Biochemist: Which surface of the target does the binder cover?

Structural biologist: The target is a UDP-glucuronosyl/UDP-glucosyltransferase from rosids, possibly just one domain of it. The 73-residue minibinder lies along the edge of a beta strand and across a neighboring helix and loops. All the structures and binding changes here are computed predictions, not observations.

Biochemist: The target sequence is: MKTLCFSVFSAISGAYLTVPARLQSGPVEPSVDDLKKPLLGFPQTSLTSLKAFQAQELSYIFKSFDGNPAVYYRVIDCLTSCTAIVIKTCTQMEGPYVDFMKTRFQKKFLLSGPLTPEPQLGALEQKWADWLGQHPPKSVIFCSFGSKTFRNKDQIKELATGLELTGLPFFLVLNFPAGVNGQAELEQALPKRFMEAIKGRGVIHTGWVQQQLILAHQSVGCYVCHSGYLLLND

The starting binder is: SDEEIERAARRLYRSGGPEEIVLESDDPDAIPVDIMFRPDDEESLPVALPVLLVFRRALGKSFSLRLGAFRLS

The predicted pose of the binder on its target:
């Protein structure tokens, strides 16, 4: 019977946690300090250490509860026993780590695609090209969130207010679920006075945009988004 | 402090590495937000760092902030 394992780890995290030395260390729970440095056998990349908070987040997967094996060992068993492994990533962003994982597990890897929506190839829509072109190089903040990220509309207001307070041009995308009137939700979260105050400097858009083309534009210098995995891959 | 954050950001830029500056929230349900700059462009960090510092002061405990580099590919 053929099985698929959907990795809960990013490719970087997977490589970091599955080097042979870590797998052979056995059942001893690593300390946060132990987790800050890659073990021997990790791919030679720019990653030389983890921050303490990253190591702290990883430490939970090694904890055993009530006699149950730690999550780490259950995931390793799944990755080892399956026919193919599915990772939510793209080759261009995590290629060396995907290559390491392919060599390590000698299995087919299915890349489920980038974390961000795939834009259509082609030229950037003229209205966005025009707006971006009005701003100095590297001055624009591009900010993209799904609306389900927020617990309430006050958090949307906090984020938009923070962007306004930077004094920099910004392009905020708020993606609402299908069937939701995004404009109406935006009007409930942000007063009309705020929307008028930001005109010219800030754009708040509800819907799909050619995100990769916007991010590639010379005017964009900063990308703000919701974090996706245990380790930052984007 | 802002000064410590600025020093860490300059080291991050010079290293070009995957290291990140994280400003944690006490709220366990805080929304994790990434603020990213282009690693090969010396003009990008001067934009992203002010964003981090403004967000640190303006956003409530419902957000946690990470400063790091991103790649276009």
């Amino acid at each position: 019977m053929k099985t698929l394992c959907f990795s809960v780890f990013s490719a970087i995290s997977g490589a970091y946690l599955t080097v042979p030395a870590r797998l052979q260390s056995g059942p001893v729970e690593p300390s946060v300090d132990d987790l800050k440095k890659p073990l021997l056998g990790f791919p030679q990349t720019s990653l030389t250490s983890l921050k303490a908070f990253q190591a702290q987040e990883l430490s939970y997967i090694f904890k055993s509860f009530d006699g149950n094996p730690a999550v780490y060992y259950r995931v390793i068993d799944c990755l080892t026993s399956c026919t193919a492994i599915v990772i939510k990533t793209c080759t261009q962003m995590e290629g060396p780590y995907v290559d390491f994982m392919k060599t390590r597990f000698q299995k087919k890897f299915l890349l489920s695609g980038p974390l961000t929506p795939e834009p259509q190839l082609g030229a950037l829509e003229q209205k966005w090209a025009d707006w971006l072109g009005q701003h100095p190089p590297k001055s624009v903040i591009f900010c993209s969130f799904g609306s389900k990220t927020f617990r309430n509309k006050d958090q949307i207001k906090e984020l938009a207010t923070g962007l306004e307070l930077t004094g920099l041009p910004f392009f905020l995308v708020l993606n609402f679920p299908a069937g939701v009137n995004g404009q109406a939700e935006l009007e409930q979260a942000l007063p009309k006075r705020f929307m008028e105050a930001i005109k010219g400097r800030g754009v708040i858009h509800t819907g799909w945009v050619q995100q990769q083309l916007i991010l590639a534009h010379q005017s964009v210098g900063c990308y703000v988004c919701h974090s996706g995995y245990l380790l930052l891959n984007d | 402090s802002d000064e410590e954050i600025e020093r860490a950001a300059r080291r991050l830029y010079r290293s070009g590495g995957p290291e990140e500056i994280v400003l944690e929230s006490d709220d366990p349900d805080a929304i994790p937000v990434d603020i990213m700059f282009r690693p090969d462009d010396e003009e990008s960090l001067p934009v992203a760092l002010p964003v981090l510092l403004v967000f640190r002061r303006a956003l409530g405990k419902s957000f946690s902030l990470r400063l790091g580099a991103f790649r276009l590919s």

How do they fit together?

Structural biologist: The binder's second strand pairs with the target backbone at Y223, C225 and S227. Its second helix and third strand cover the target helix running from Q155 to T166. Each trial is compared with the reference, the best design so far, beginning with this one.

Biochemist: In the first trial, would V to H at position 47 likely compromise the binder's hold on the target?

Structural biologist: Unlikely; the hold probably stays the same. V47, in the binder's second helix, only grazes the target. Histidine rests against target K138 and S139 and hydrogen-bonds to the K138 backbone. But the binder shifts, and its R38 loses a hydrogen bond to the target's H217 backbone, so gain and loss may cancel. V47 stays.

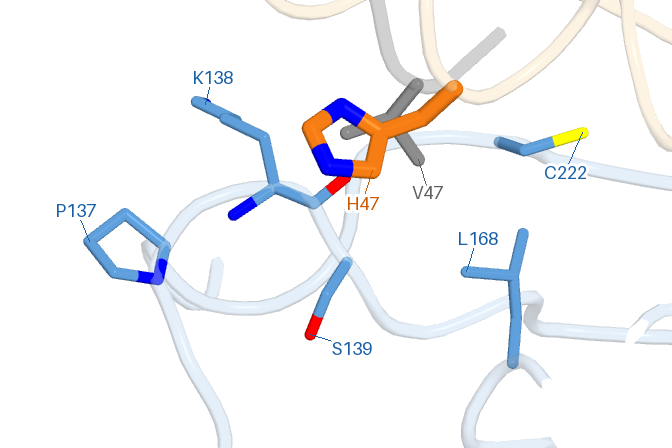
V to H at position 47 near target K138, S139 and L168, with the old side chain gray, the new one orange and target residues blue. Dashes in these pictures mark polar contacts in a single prediction; the text follows the consensus of the predictions, so the two can differ.

Biochemist: Is predicted binding better after L to F at position 45, or not?

Structural biologist: Better, yes. Neither side chain at this second-helix position keeps a contact with the target. Elsewhere, binder I31 gains contact with target Q155, and binder F55 with target T166. The larger ring may help by altering the binder's own packing, though the contacts don't establish that. F45 enters the reference.

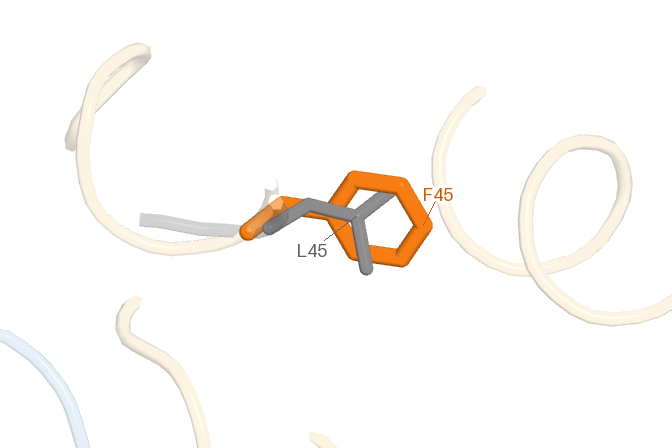
L to F at position 45, with the old binder superimposed on the new pose and no target residue close enough to draw.

Biochemist: Tell me whether V to K at position 54 affects how the binder binds the target.

Structural biologist: It seems to: predicted binding weakens. From the second helix, V54 nestles against target L165 and T166. Lysine keeps T166 but loses L165, and a new contact between binder L59 and target E158 doesn't compensate. A compact nonpolar side chain probably suits this patch better than a long, charged one. We keep V54.

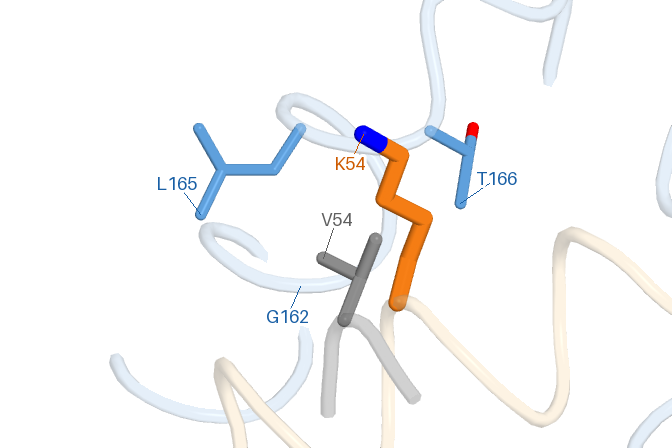
V to K at position 54, beside target G162, L165 and T166.

Biochemist: Would R to W at position 66 likely loosen the hold?

Structural biologist: Yes, it likely would. R66, on the binder's third strand, brushes target M93 and S227. Tryptophan brushes only S227, and the binder settles differently. The rigid ring may be harder to accommodate than flexible arginine, but such faint contacts explain little. R66 remains.

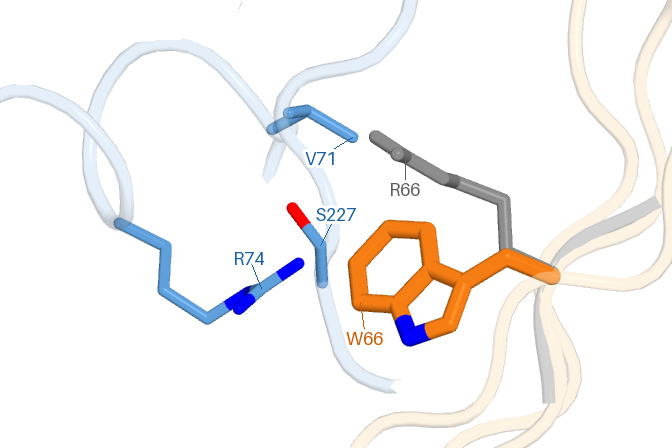
R to W at position 66 near target V71, R74 and S227, with the old binder superimposed on the new pose.

Biochemist: Take I to Y at position 31 together with M to V at position 36. Is predicted binding better, or not?

Structural biologist: Not better; it's worse. Both are on the binder's second strand. I31 touches target T149, F150 and Q155; tyrosine gives up Q155, adds F145 and H226, and hydrogen-bonds to T149. Valine at 36 preserves the backbone pairing with target Y223 but loses methionine's contact with target M93. Binder V51 and F63 also lose target C222 and F150, respectively. This trial cannot divide the blame, and neither swap is kept.

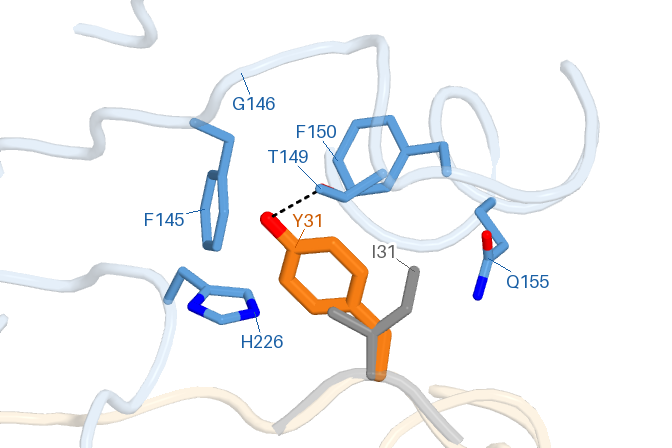
I to Y at position 31 near target F145, T149, F150 and H226, with the old binder superimposed on the new pose.

Biochemist: Does I to Y at position 31 affect binding on its own?

Structural biologist: It seems to: binding is predicted to weaken. Tyrosine again reaches target F145 and H226 and hydrogen-bonds to T149, but leaves F150 and Q155. The binder moves, its F63 losing target F150 and its F55 losing target T166. The ring's bulk probably disturbs the surrounding fit more than its hydrogen bond helps. I31 stays.

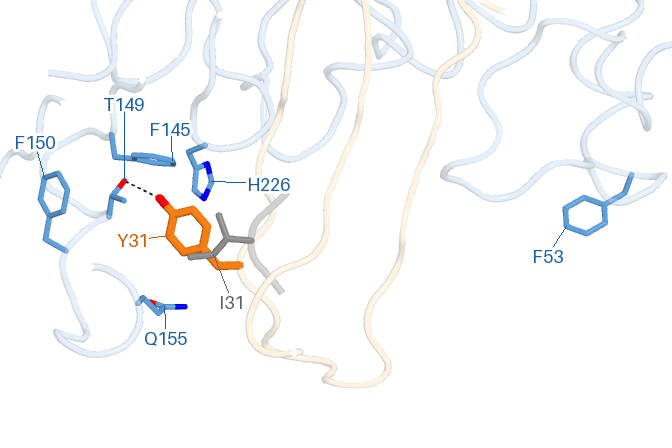
I to Y at position 31, among target F145, T149, F150, Q155 and H226.

Biochemist: Would F to Q at position 63 likely compromise the hold?

Structural biologist: Yes, likely by a large margin. F63 extends from the third strand to lie against target F150, Q155 and E158. Glutamine maintains none of those contacts. I infer that this site needs a broad nonpolar face, which a flexible amide cannot supply even with polar neighbors available. The reference keeps F63.

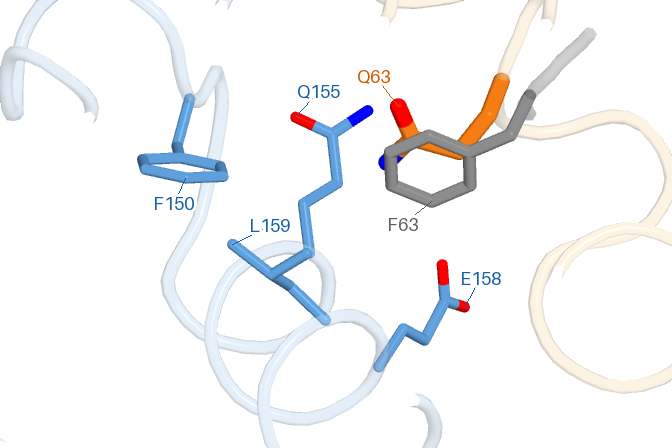
F to Q at position 63, with target F150, Q155, E158 and L159.

Biochemist: Is predicted binding better after A to L at position 30 plus L to Q at position 59?

Structural biologist: No, it's far worse. Both are binder loop positions: A30 has no lasting target contact, and L59 skims target E158 and G162. The variant cannot be placed reliably on the target, so its contacts are unknown. Added bulk at 30 or lost hydrophobicity at 59 could disturb the loops, but neither is isolated. Both swaps are dropped.

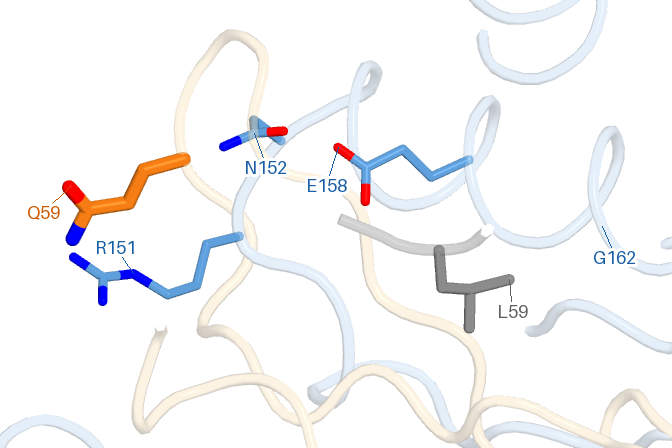
L to Q at position 59 near target E158 and G162, with the variant superimposed on the earlier design's pose.

Biochemist: Tell me whether E to N at position 24 affects binding.

Structural biologist: It doesn't appear to in the prediction. E24, in a binder loop, forms a salt bridge with target K51, while neutral asparagine has no consistent partner. That bridge may be worth little, as is common when water competes for both charges. With nothing gained, E24 stays.

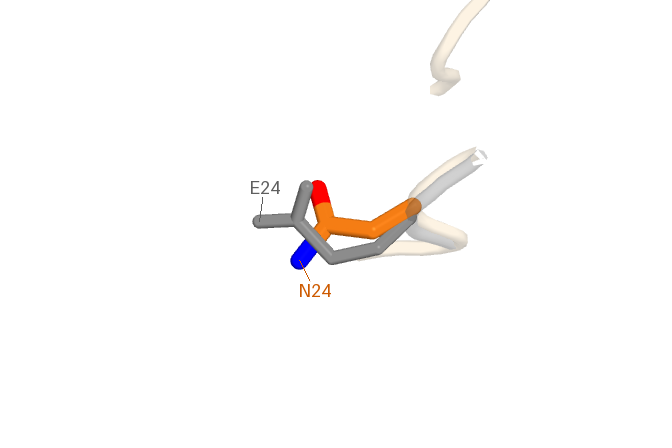
E to N at position 24, with the old binder superimposed on the new pose and no target residue near enough to show.

Biochemist: Would I to Y at position 35, with F to L at position 70, likely compromise the hold?

Structural biologist: Yes, and probably severely. I35, on the pairing strand, rests on target V224, and tyrosine spreads onto C222 as well. In a binder loop, leucine at 70 still touches target Y223, as phenylalanine does. Binder R38 rearranges against target G221, and binder D41 loses its salt bridge to target K138. Crowding at 35 or losing the ring at 70 could be responsible. Neither swap is carried forward.

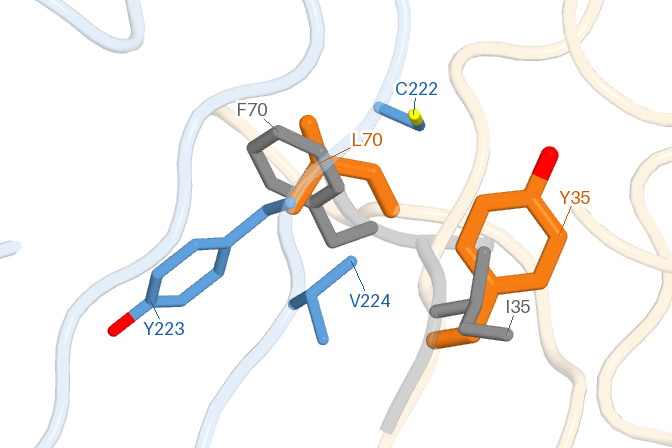
I to Y at position 35 and F to L at position 70 by target C222, Y223 and V224, with the old binder superimposed on the new pose.

Biochemist: Is predicted binding better after F to Y at position 70?

Structural biologist: Not better; about the same. Either ring leans on target Y223, and the added hydroxyl finds no hydrogen-bond partner on the target. The site seems to accept both aromatics, which doesn't tell us whether leucine alone would do. F70 remains.

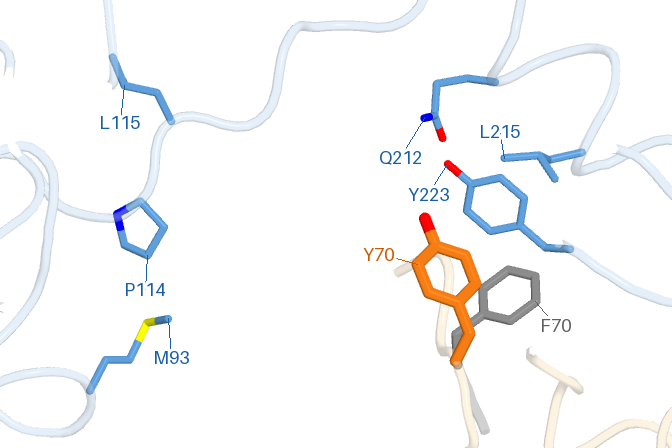
F to Y at position 70, near target M93, L215 and Y223.

Biochemist: Tell me whether P to R at position 50 changes how the binder binds.

Structural biologist: It seems to: predicted binding improves. P50, in the second helix, makes no sustained target contact. Arginine reaches across to hydrogen-bond with the backbone of target T166 and lie along L168, although binder F55 loses T166. Backbone carbonyls at a helix end are good partners for arginine, and removing proline may also steady the binder's helix. R50 joins the reference.

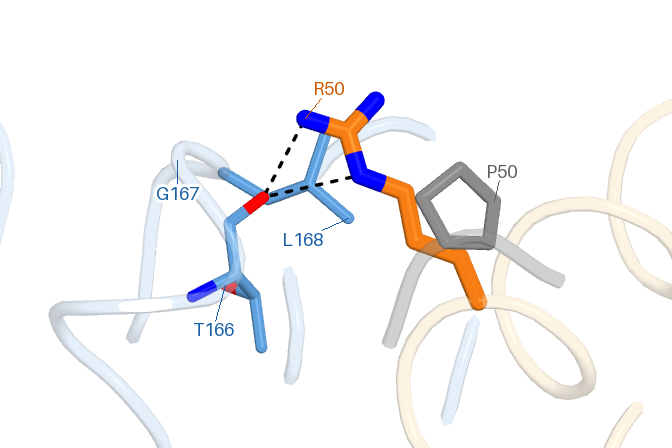
P to R at position 50, next to target T166, G167 and L168.

Biochemist: Would P to E at position 46, with S to D at position 64, likely weaken the hold?

Structural biologist: Unlikely; the hold would probably tighten. Position 46, in the second helix, engages the target neither before nor after. On the third strand, S64 only approaches target K51, whereas aspartate forms a salt bridge with it. The backbone of binder D27 also gains a hydrogen bond to that lysine. This pairing could help, as could replacing a helical proline, but the swaps aren't tested separately. Both enter the reference.

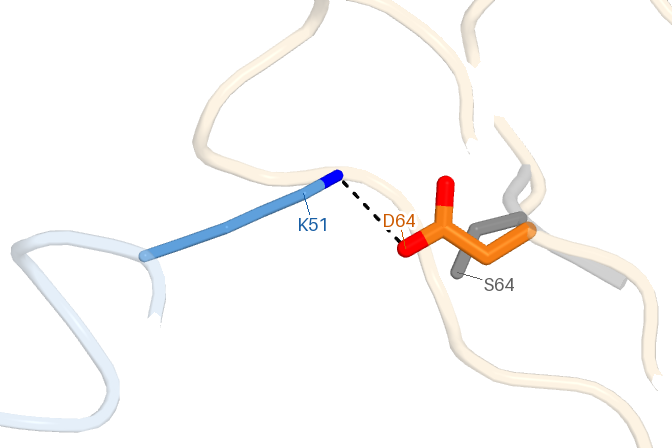
S to D at position 64, with target K51.

Biochemist: Is predicted binding better after D to A at position 41, or not?

Structural biologist: Not better; essentially unchanged. D41, in the loop before the second helix, touches target K138 and forms a salt bridge with it. Alanine keeps the contact without the charge, while binder D29 loses a hydrogen bond to target R151. Both interactions seem dispensable here. D41 stays.

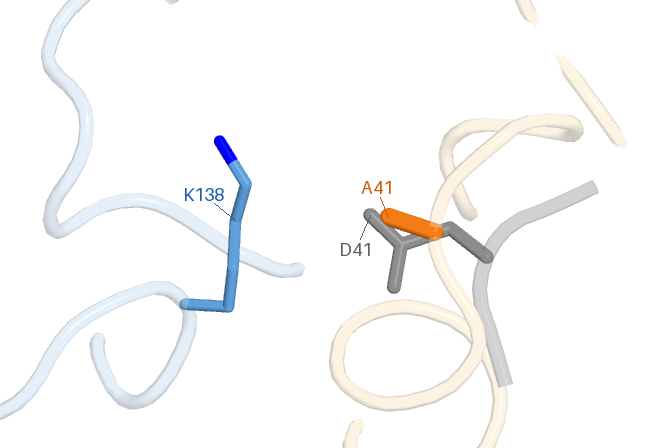
D to A at position 41, beside target K138.

Biochemist: Does V to H at position 51 affect binding?

Structural biologist: It seems to: modelled binding weakens. V51, in the second helix, fits against I141 and C222 on the target's strands. Histidine keeps I141 but exchanges C222 for T166 and L168. Farther off, binder D27 loses its salt bridge to target R151, and binder G60 its hydrogen bond to target E158. A larger, polar ring probably fits this nonpolar spot poorly. We keep V51.

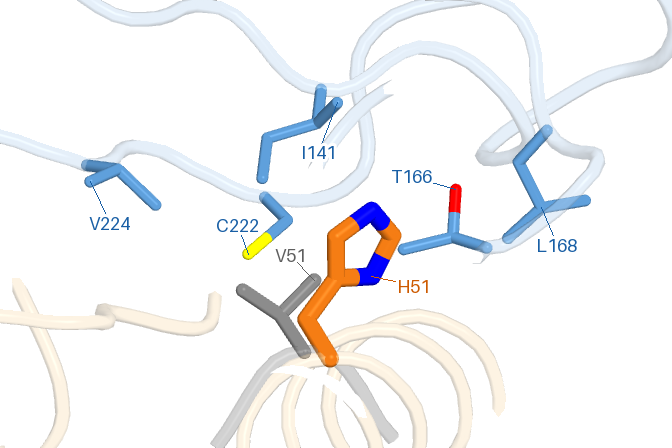
V to H at position 51, among target I141, T166, L168 and C222.

Biochemist: Would E to A at position 43 likely compromise the hold?

Structural biologist: Unlikely; it probably stays as it is. E43, early in the second helix, touches target K138 without forming a salt bridge. Alanine touches it too, so the carboxylate appears to add little. The reference retains E43.

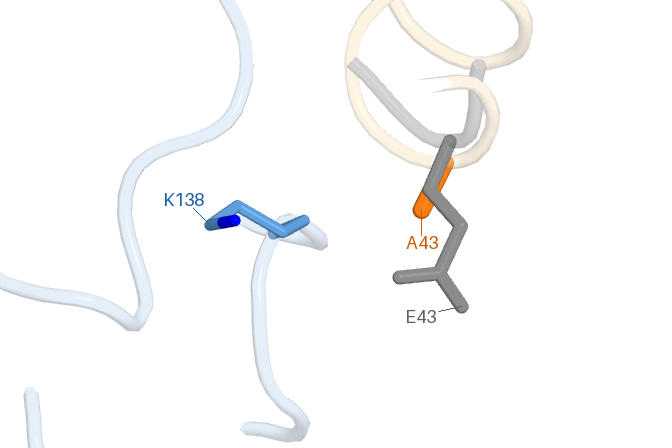
E to A at position 43, beside target K138.

Biochemist: Is predicted binding better after L to R at position 72?

Structural biologist: Not better; much the same. In the starting design, L72 of the binder's tail touches target L215 and A216, but in the reference it has no regular contact, and neither does arginine. A loosely held tail plausibly tolerates either. L72 stays.

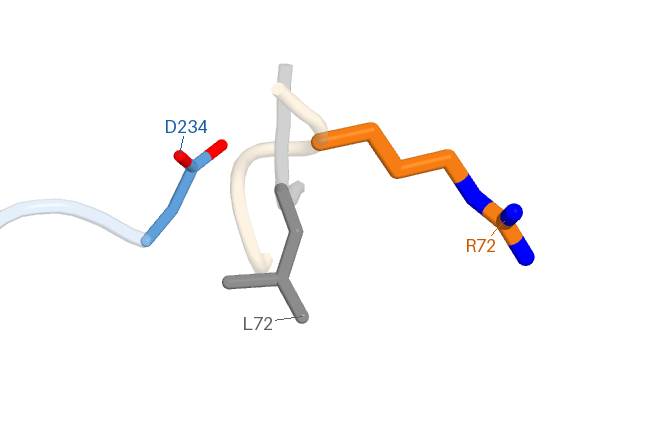
L to R at position 72 near target D234, with the old binder superimposed on the new pose.

Biochemist: Tell me whether G to R at position 68 affects binding.

Structural biologist: It doesn't appear to in the model. G68, on the third strand, grazes target M93, and arginine grazes target Y229 instead. Some contacts elsewhere lapse, including binder R66 with target M93, without evident cost. The long side chain seems to find no firm partner, and G68 remains.

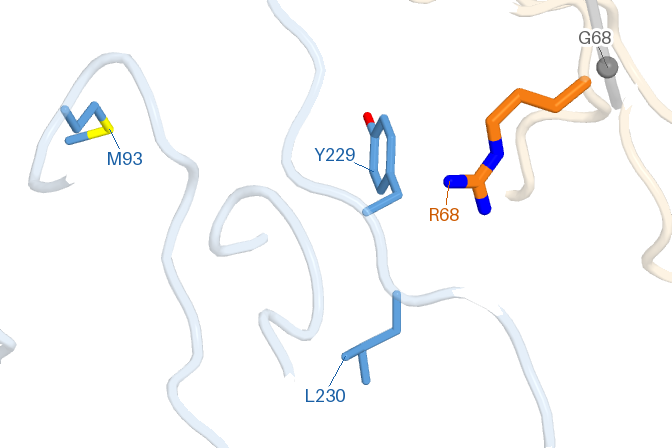
G to R at position 68, near target M93, Y229 and L230.

Biochemist: Which design comes out best overall?

Structural biologist: The one carrying L to F at position 45, P to E at position 46, P to R at position 50 and S to D at position 64. It is predicted to bind far better than the start, with a confidently modelled interface. Its sequence is: SDEEIERAARRLYRSGGPEEIVLESDDPDAIPVDIMFRPDDEESFEVALRVLLVFRRALGKSFDLRLGAFRLS

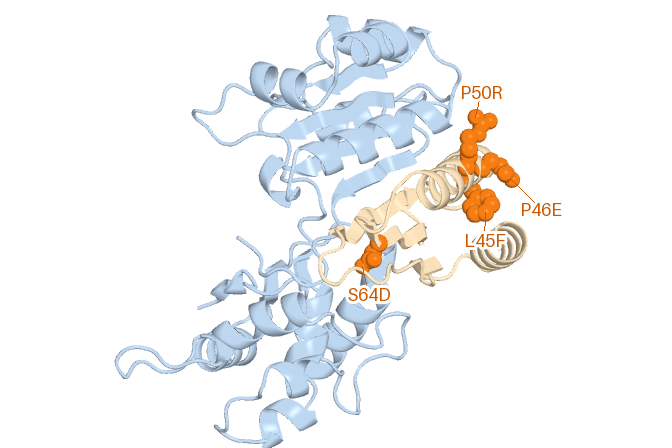
The final complex, with the target pale blue, the binder pale orange and side chains that differ from the start as orange spheres.

Biochemist: So what does this target want from a binder?

Structural biologist: The predictions favor a binder strand, positions 32 to 36, paired with the backbone of target Y223, C225 and S227, with nonpolar side chains alongside. They favor phenylalanine at binder 63 against target F150, and compact branched residues elsewhere: I31 by target T149 and F150, V51 by target I141 and C222, and V54 by target L165. Binder F55 covers target L159 and L163, though it is never swapped, and either F or Y at binder 70 suits target Y223.

Around that core, they favor arginine at binder 50 reaching the target's T166 backbone, phenylalanine at 45 for unclear reasons, and E46 together with D64, the aspartate facing target K51. The charges at binder 24, 41 and 43 seem individually dispensable. The changes to avoid, on these predictions, are bulky rings at 31 and 66, polar or charged replacements at 51, 54 and 63, and the paired swaps tried at 30 and 59 and at 35 and 70.